# Fitting a helical minibinder to a COX assembly protein

The site on this COX assembly mitochondrial protein from Trebouxiophyceae poses a mixed chemical problem. Its helices display aromatic and aliphatic side chains among charged ones, so a binder has to cover greasy surface without leaving buried polar groups unpaired.

Target sequence: MKLPEQHVSRKVEEALLYRLKQKALEECKERAQAYADCCSGRVFSAVWSCREEFKDLNVCLSQHTTPQVLNELKRRWMEAGQPETPKWDALLKNL

Starting binder, 85 residues: LKKLKKRVKKIFRKLQPIIRKIIKIIAKKTGNKEEPNFLQKLDHIFNLAKKYVDEAKSEKEIEIAVFLMIPDLQKLLNKFLFGEN

A model of the two together, with the target as the first chain:
């Protein structure tokens, strides 16, 4: 019997992570707004000028997209019967 | 919803080659031999964003898909321009 971690393909993991990032963005919306405000009116200079706002946003997003949270989302997806069109609100609830 | 998806994808089709060209020019000037790796990662970022724009069921989901690609682009550009890991 192979270990359970082979139940989730790279495409499925990427999709689950994407949805988790969407939820994390809601949790980090103030930092996301600050980054967006800093980038507003700047084109290439935003790469250099908004690095601190980017770092703050990235730290916040990382706190909400930990491997532990992703593994729980994988478990919920498998328990739901591995749906191709999941009820994302239900899977992401209380994460 | 269809109109916004089409407009966003049109912007992606215009922007992606511009960024690719900038990466190629800078890599040539600096002798950066990892250029193909950066171009592959760039293309993946745009392909993923396009996929989620296509799958979006509301204007909010389109906005999220576009916004989430921006940090990935920033991280890639930071690595390419400044050598950050």
């Amino acid at each position: 019997m192979k270990l359970p971690e082979q139940h989730v393909s790279r495409k499925v993991e990427e999709a689950l992570l994407y949805r988790l990032k969407q939820k994390a963005l809601e949790e980090c919306k103030e930092r996301a707004q600050a980054y967006a405000d800093c980038c507003s009116g700047r084109v290439f200079s935003a790469v250099w000028s908004c690095r601190e706002e980017f770092k703050d946003l990235n730290v916040c997003l990382s706190q909400h997209t930990t491997p532990q949270v992703l593994n729980e989302l994988k478990r919920r997806w498998m328990e739901a019967g591995q749906p191709e069109t999941p009820k994302w609100d239900a899977l992401l609830k209380n994460l | 919803l269809k109109k916004l998806k089409k407009r966003v994808k049109k912007i992606f089709r215009k922007l992606q080659p511009i960024i690719r060209k900038i990466i190629k020019i800078i890599a040539k000037k600096t002798g950066n031999k990892e250029e193909p790796n950066f171009l592959q990662k760039l293309d993946h970022i745009f392909n993923l964003a396009k996929k989620y724009v296509d799958e979006a069921k509301s204007e909010k989901e389109i906005e999220i898909a576009v916004f989430l690609m921006i940090p990935d682009l920033q991280k890639l550009l930071n690595k390419f321009l400044f050598g950050e890991n």

All structures and binding outcomes here were predicted computationally, and none was measured.

Initially, binder helix 2 met target E14 and Y18. On helix 3, binder F67 and L68 lay around target L25, binder P71 and Q74 against target F54, and binder F82 on target W48. Each candidate carried edits to the current lead, beginning with this starting binder.

## 1. H44R+Y52G+L81V

Computed binding went down. Binder H44 had hydrogen-bonded to target E14, and binder Y52 had rested on target Y18. Glycine removed that ring and may have loosened helix 2, but the candidate had no reliable placement to confirm this.

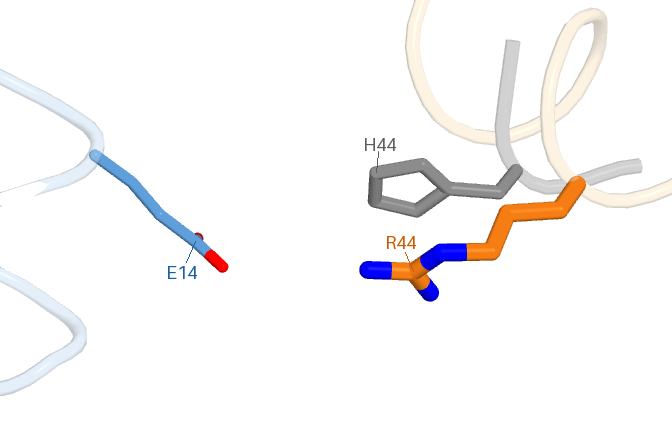
H44R beside target E14, with the old side chain gray, the new one orange and target residues blue. These views use one predicted model apiece and draw its polar contacts as dashes; the text follows the consensus of the predictions, so the two can differ.

## 2. Y52V+L68Q+F82D

This candidate was expected to be a weaker binder. It gave up the rings facing target Y18 and W48, along with a leucine spanning target Y18, K21, Q22 and L25. Its new contacts were uncertain, though reduced nonpolar coverage seemed a reasonable explanation.

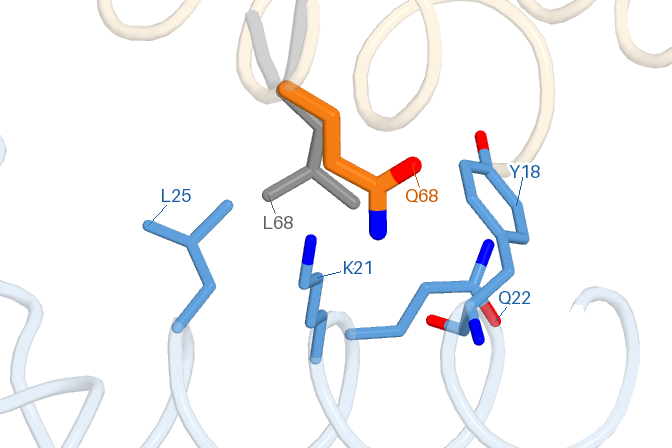
L68Q overlaid on the earlier pose, with target Y18, K21, Q22 and L25.

## 3. K51L+Y52H+E84D

The predicted effect was positive, and this became the current lead. Binder H52 kept a ring against target Y18, while binder L51 made no lasting contact. In the binder's terminal loop, D84 formed a salt bridge to target R51 that the longer glutamate had not made. Elsewhere, binder D72 paired with target K21, and binder F67 reached target Y35. The new charge pairs may have helped, although no edit was isolated.

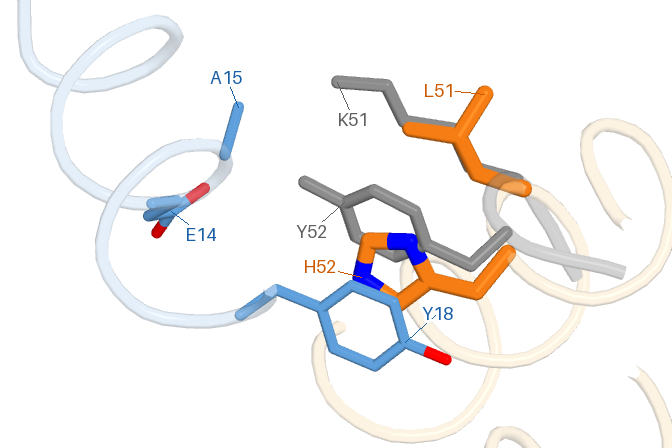
Y52H and K51L near target E14, A15 and Y18.

## 4. L68Y+Q74V+N78W

Computed binding fell sharply, leaving no dependable pose. Binder Q74 had hydrogen-bonded to target Y35 and the backbone of target V47. An amide can both donate and accept hydrogen bonds, whereas valine's side chain does neither. The added aromatics may also have crowded the interface.

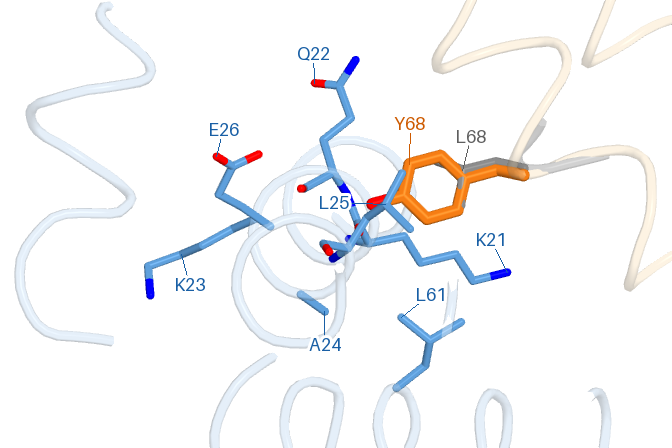
L68Y overlaid on the earlier pose, near target K21, Q22, L25 and L61.

## 5. A65I+Q74I+K75V

The predicted effect was strongly negative. Binder A65 and K75 had only grazed target Y18 and F54, respectively, so losing the binder's Q74 amide was a likelier cause. Three beta-branched residues could also have destabilized helix 3.

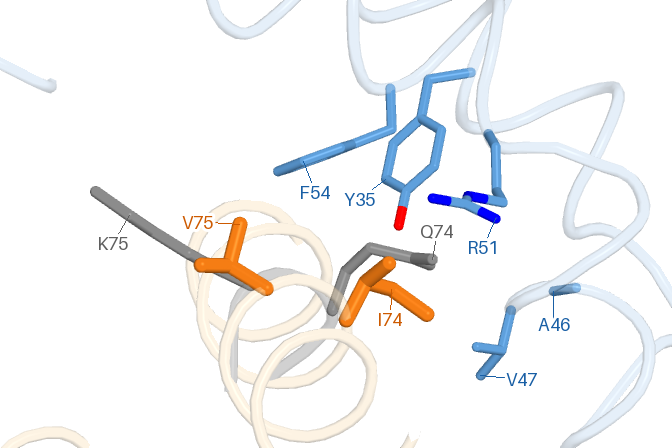
Q74I and K75V overlaid on the earlier pose, near target Y35, V47 and F54.

## 6. Q74L+K75M+L77F

A much weaker binder was expected. Leucine and methionine suit helices, so poor helix formation was a less convincing explanation here. The hydrogen bonds of binder Q74 were again forfeited, and phenylalanine may have fitted poorly where binder L77 had touched target V47.

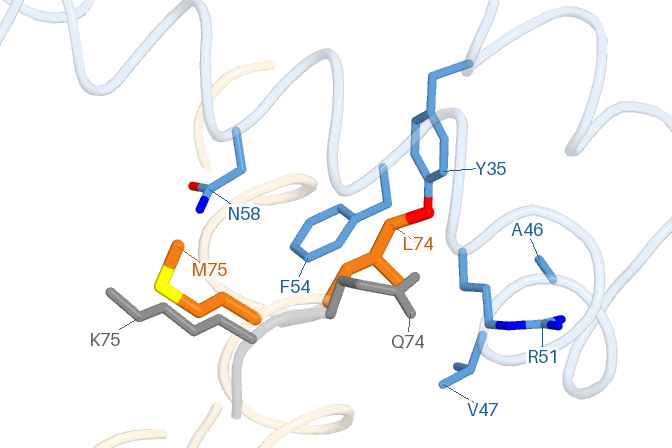
Q74L and K75M with target Y35, V47, F54 and N58.

## 7. I64Q+L68Y+L77M

Computed binding dropped steeply. Binder I64 and L68 had together covered target Q22 and L25. A polar amide and a bulky phenol may have disrupted that aliphatic patch, though the new arrangement was too uncertain to tell.

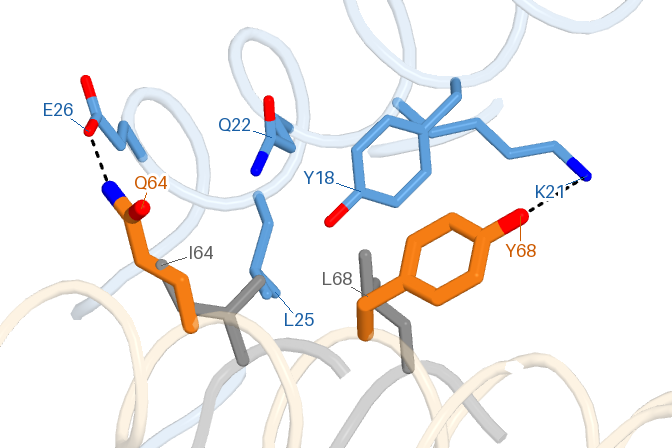
L68Y and I64Q facing target Y18, K21, Q22 and L25.

## 8. L48R+I70M+N78V

These edits had a negative predicted effect. Binder I70 had leaned on target Y35, while binder L48 and N78 made only marginal contacts. Arginine could in principle pair with target E14, but no trustworthy pose supported that, and the cause of the decline stayed unclear.

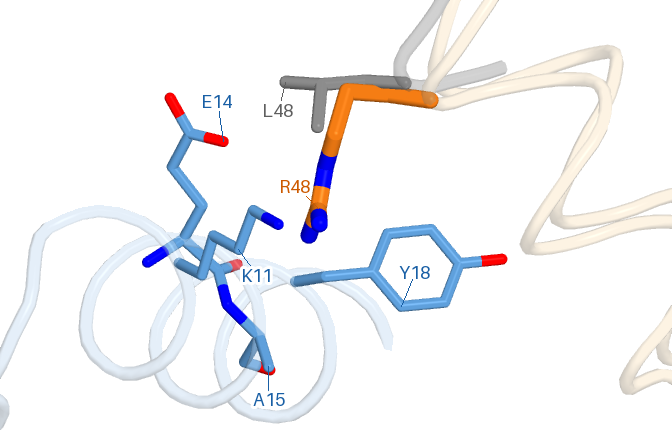
L48R near target K11, E14, A15 and Y18.

## 9. A65R+Q74W+L81V

The candidate was expected to bind far more weakly. Tryptophan was probably too large for the space binder Q74 occupied among target Y35, V47 and F54, and it lacks the amide oxygen. The other edits replaced residues with only glancing contacts.

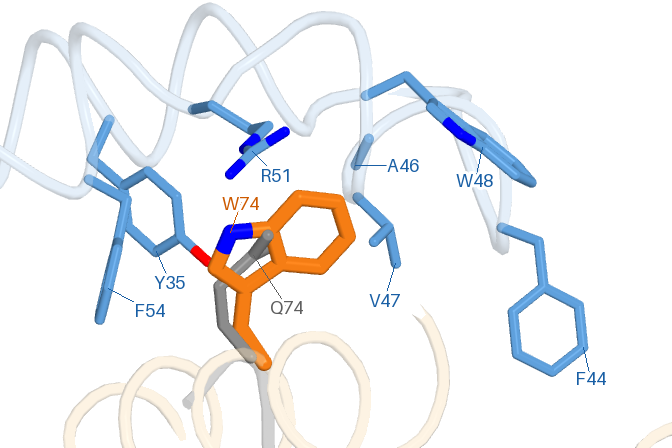
Q74W overlaid on the earlier pose, among target Y35, V47, W48 and F54.

## 10. H52N+E59L+Q74H

Computed binding declined. Histidine retained hydrogen-bonding ability at binder position 74, but perhaps not glutamine's reach. Binder N52 also offered no ring to target Y18, so the loss could not be assigned to one edit. Binder E59 had made no stable contact.

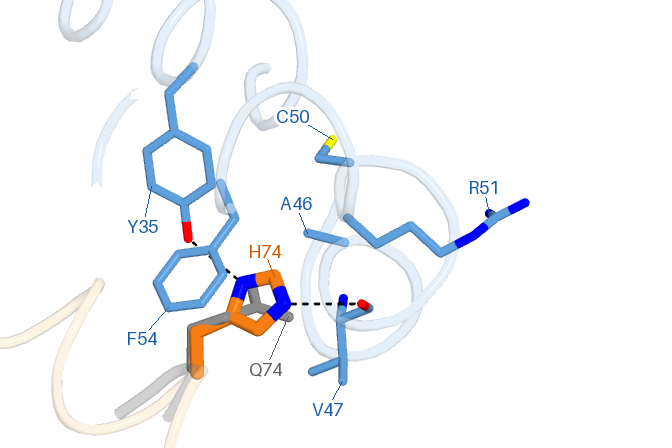
Q74H beside target Y35, V47, C50 and F54.

## 11. A65L+D72E+Q74R

A large negative effect was predicted. Binder E72 kept the charge that had paired with target K21, but on a longer arm. Binder R74 could donate hydrogen bonds without accepting them, and its charge may have been costly between target Y35 and F54.

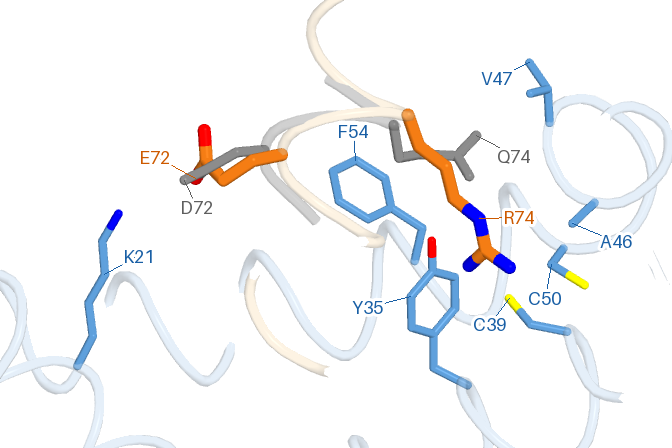
Q74R and D72E overlaid on the earlier pose, with target K21, Y35, V47 and F54.

## 12. F67H+L68M+I70V

Computed binding went down a long way. Binder F67 had nestled among target L25, A32, Y35 and L57, a greasy hollow that probably suited the more polar histidine poorly. The two conservative edits could have disturbed neighboring packing as well.

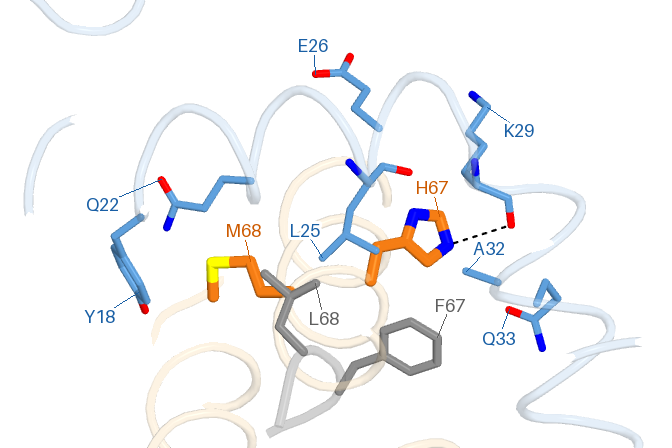
L68M and F67H near target Y18, Q22, L25 and A32.

## 13. H44A+H52Y+N78M

This combination was expected to be a much weaker binder. Alanine could not hydrogen-bond to target E14, and methionine added bulk where binder N78 had brushed target V47 and F54. Tyrosine merely restored the starting residue. The old contacts did not readily explain so large a loss.

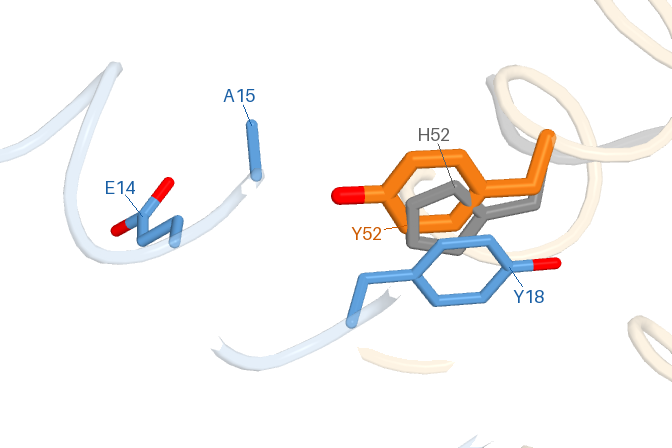
H52Y with target E14, A15 and Y18.

## 14. L68P+N78D+F82A

The predicted effect was heavily negative. Proline lacks a backbone NH, and a second one a turn from binder P71 may have distorted helix 3. Alanine also removed the ring that had lain against target W48 and R51.

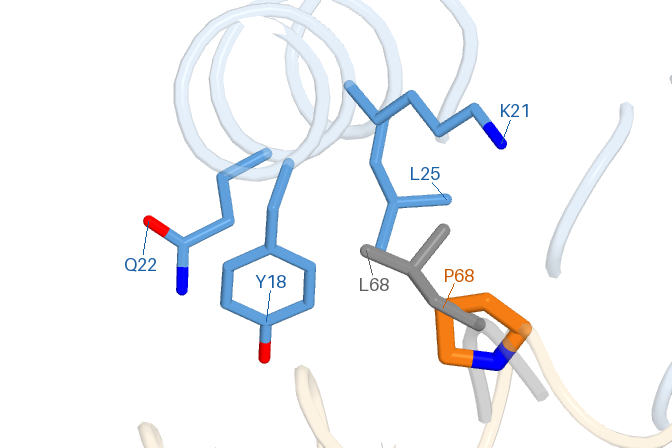
L68P overlaid on the earlier pose, facing target Y18, K21, Q22 and L25.

## 15. L48R+L68N+P71M

Computed binding was about unchanged, and the current lead stayed. Binder N68 touched only target Y18, and binder R48 found no steady partner. The hydrogen bond to target E14 and the salt bridge to target K21 both disappeared. However, binder M71 extended beyond target F54 to L57 and L61, possibly offsetting those losses. Neither binder L68 nor those polar links appeared indispensable.

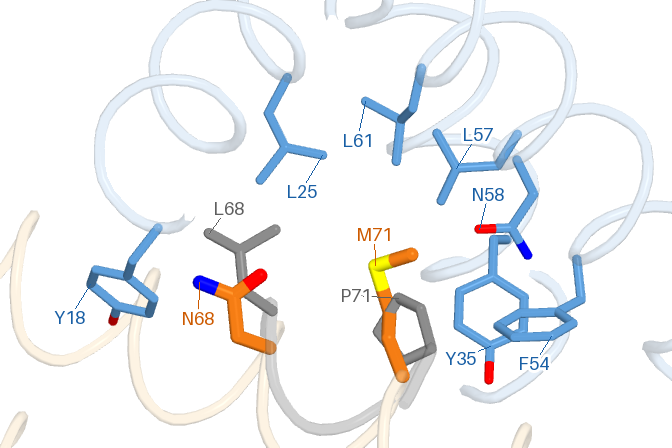
L68N and P71M with target Y18, L25, F54, L57 and L61.

## 16. L48K+A65V+D84E

Weaker binding was predicted. Binder L48 and A65 had been peripheral, whereas binder D84 had paired with target R51. Glutamate had not made that bridge in the starting design, which suggested a preference for the shorter acid without proving it.

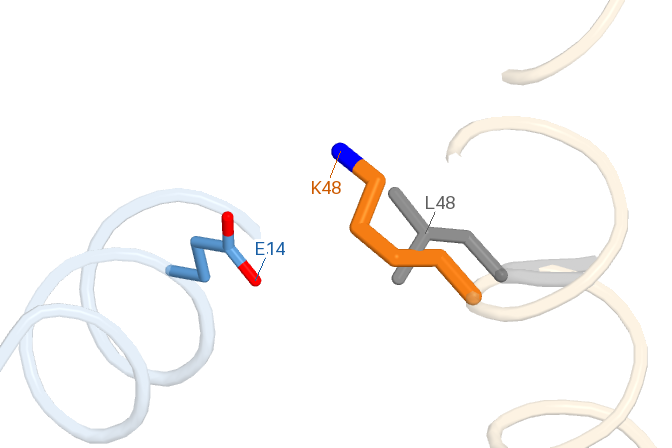
L48K beside target E14.

## 17. E61D+F67S+L68H

Computed binding fell substantially. Serine was probably too small and polar to replace binder F67 against target L25, A32, Y35 and L57. Histidine made the adjacent position more polar too, while binder E61 had only skimmed target Y18.

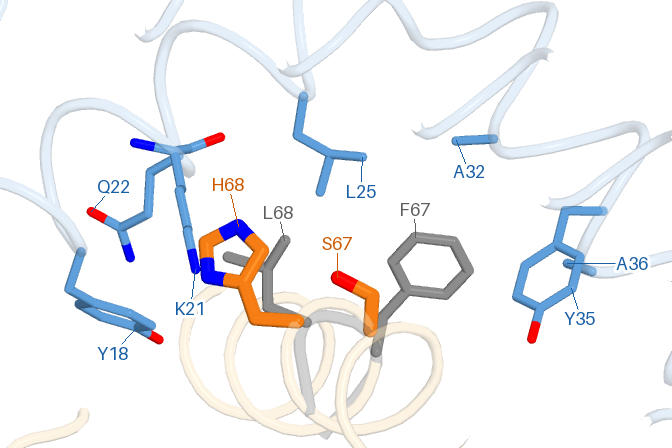
F67S and L68H overlaid on the earlier pose, near target Y18, L25, A32 and Y35.

## 18. I22L+Q40K+P71V

This candidate was expected to be a much stronger binder and became the current lead. Binder V71 still contacted target F54, binder L22 still met target F44, and binder K40 had no steady partner. The gains appeared elsewhere: binder L15 and I18 on helix 1 closed onto target F44, and binder F67 reached target A36. Removing a mid-helix proline may have let the bundle seat better, although the three edits were never separated.

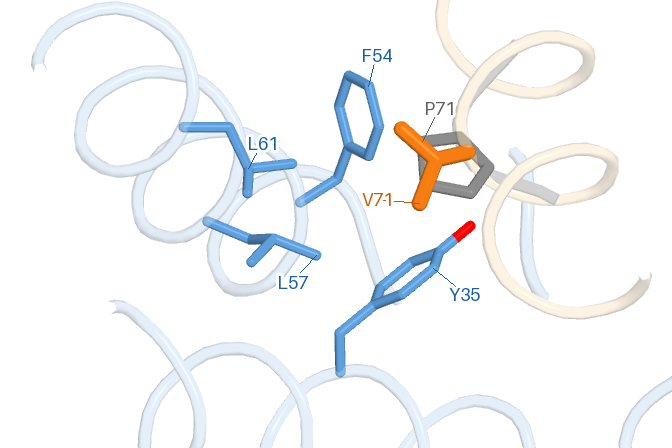
P71V among target Y35, F54, L57 and L61.

## The resulting design

Candidate 18 was the best overall, carrying K51L+Y52H+E84D and I22L+Q40K+P71V. It had a confidently modelled interface and was expected to bind much more strongly than the start.

Final sequence: LKKLKKRVKKIFRKLQPIIRKLIKIIAKKTGNKEEPNFLKKLDHIFNLAKLHVDEAKSEKEIEIAVFLMIVDLQKLLNKFLFGDN

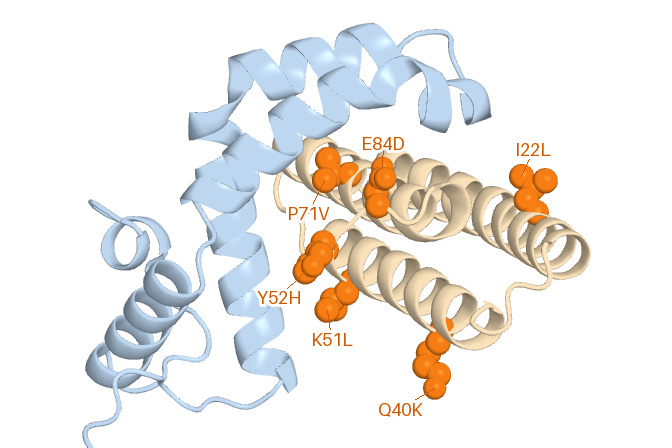
The whole final complex, with the target pale blue, the binder pale orange and side chains changed from the start as orange spheres.

## What this target wants

The predictions favored a largely nonpolar face on binder helix 3: phenylalanine at 67 for the hollow around target L25, A32 and L57, with aliphatic residues at binder 64, 68, 70 and 71. Within that face, they favored glutamine at 74, hydrogen-bonded to target Y35 and the V47 backbone. Every candidate replacing it lost computed binding, though always alongside other edits.

Around this center, the best model used aliphatic binder residues 15, 18 and 22 against target F44, and binder rings at 52 and 82 against target Y18 and W48. Binder aspartates 72 and 84 paired with target K21 and R51, and binder H44 with target E14.

The predictions argued against combinations that replaced binder Q74, put polar residues at 67, removed the ring at 82, or placed aromatics or proline at 68.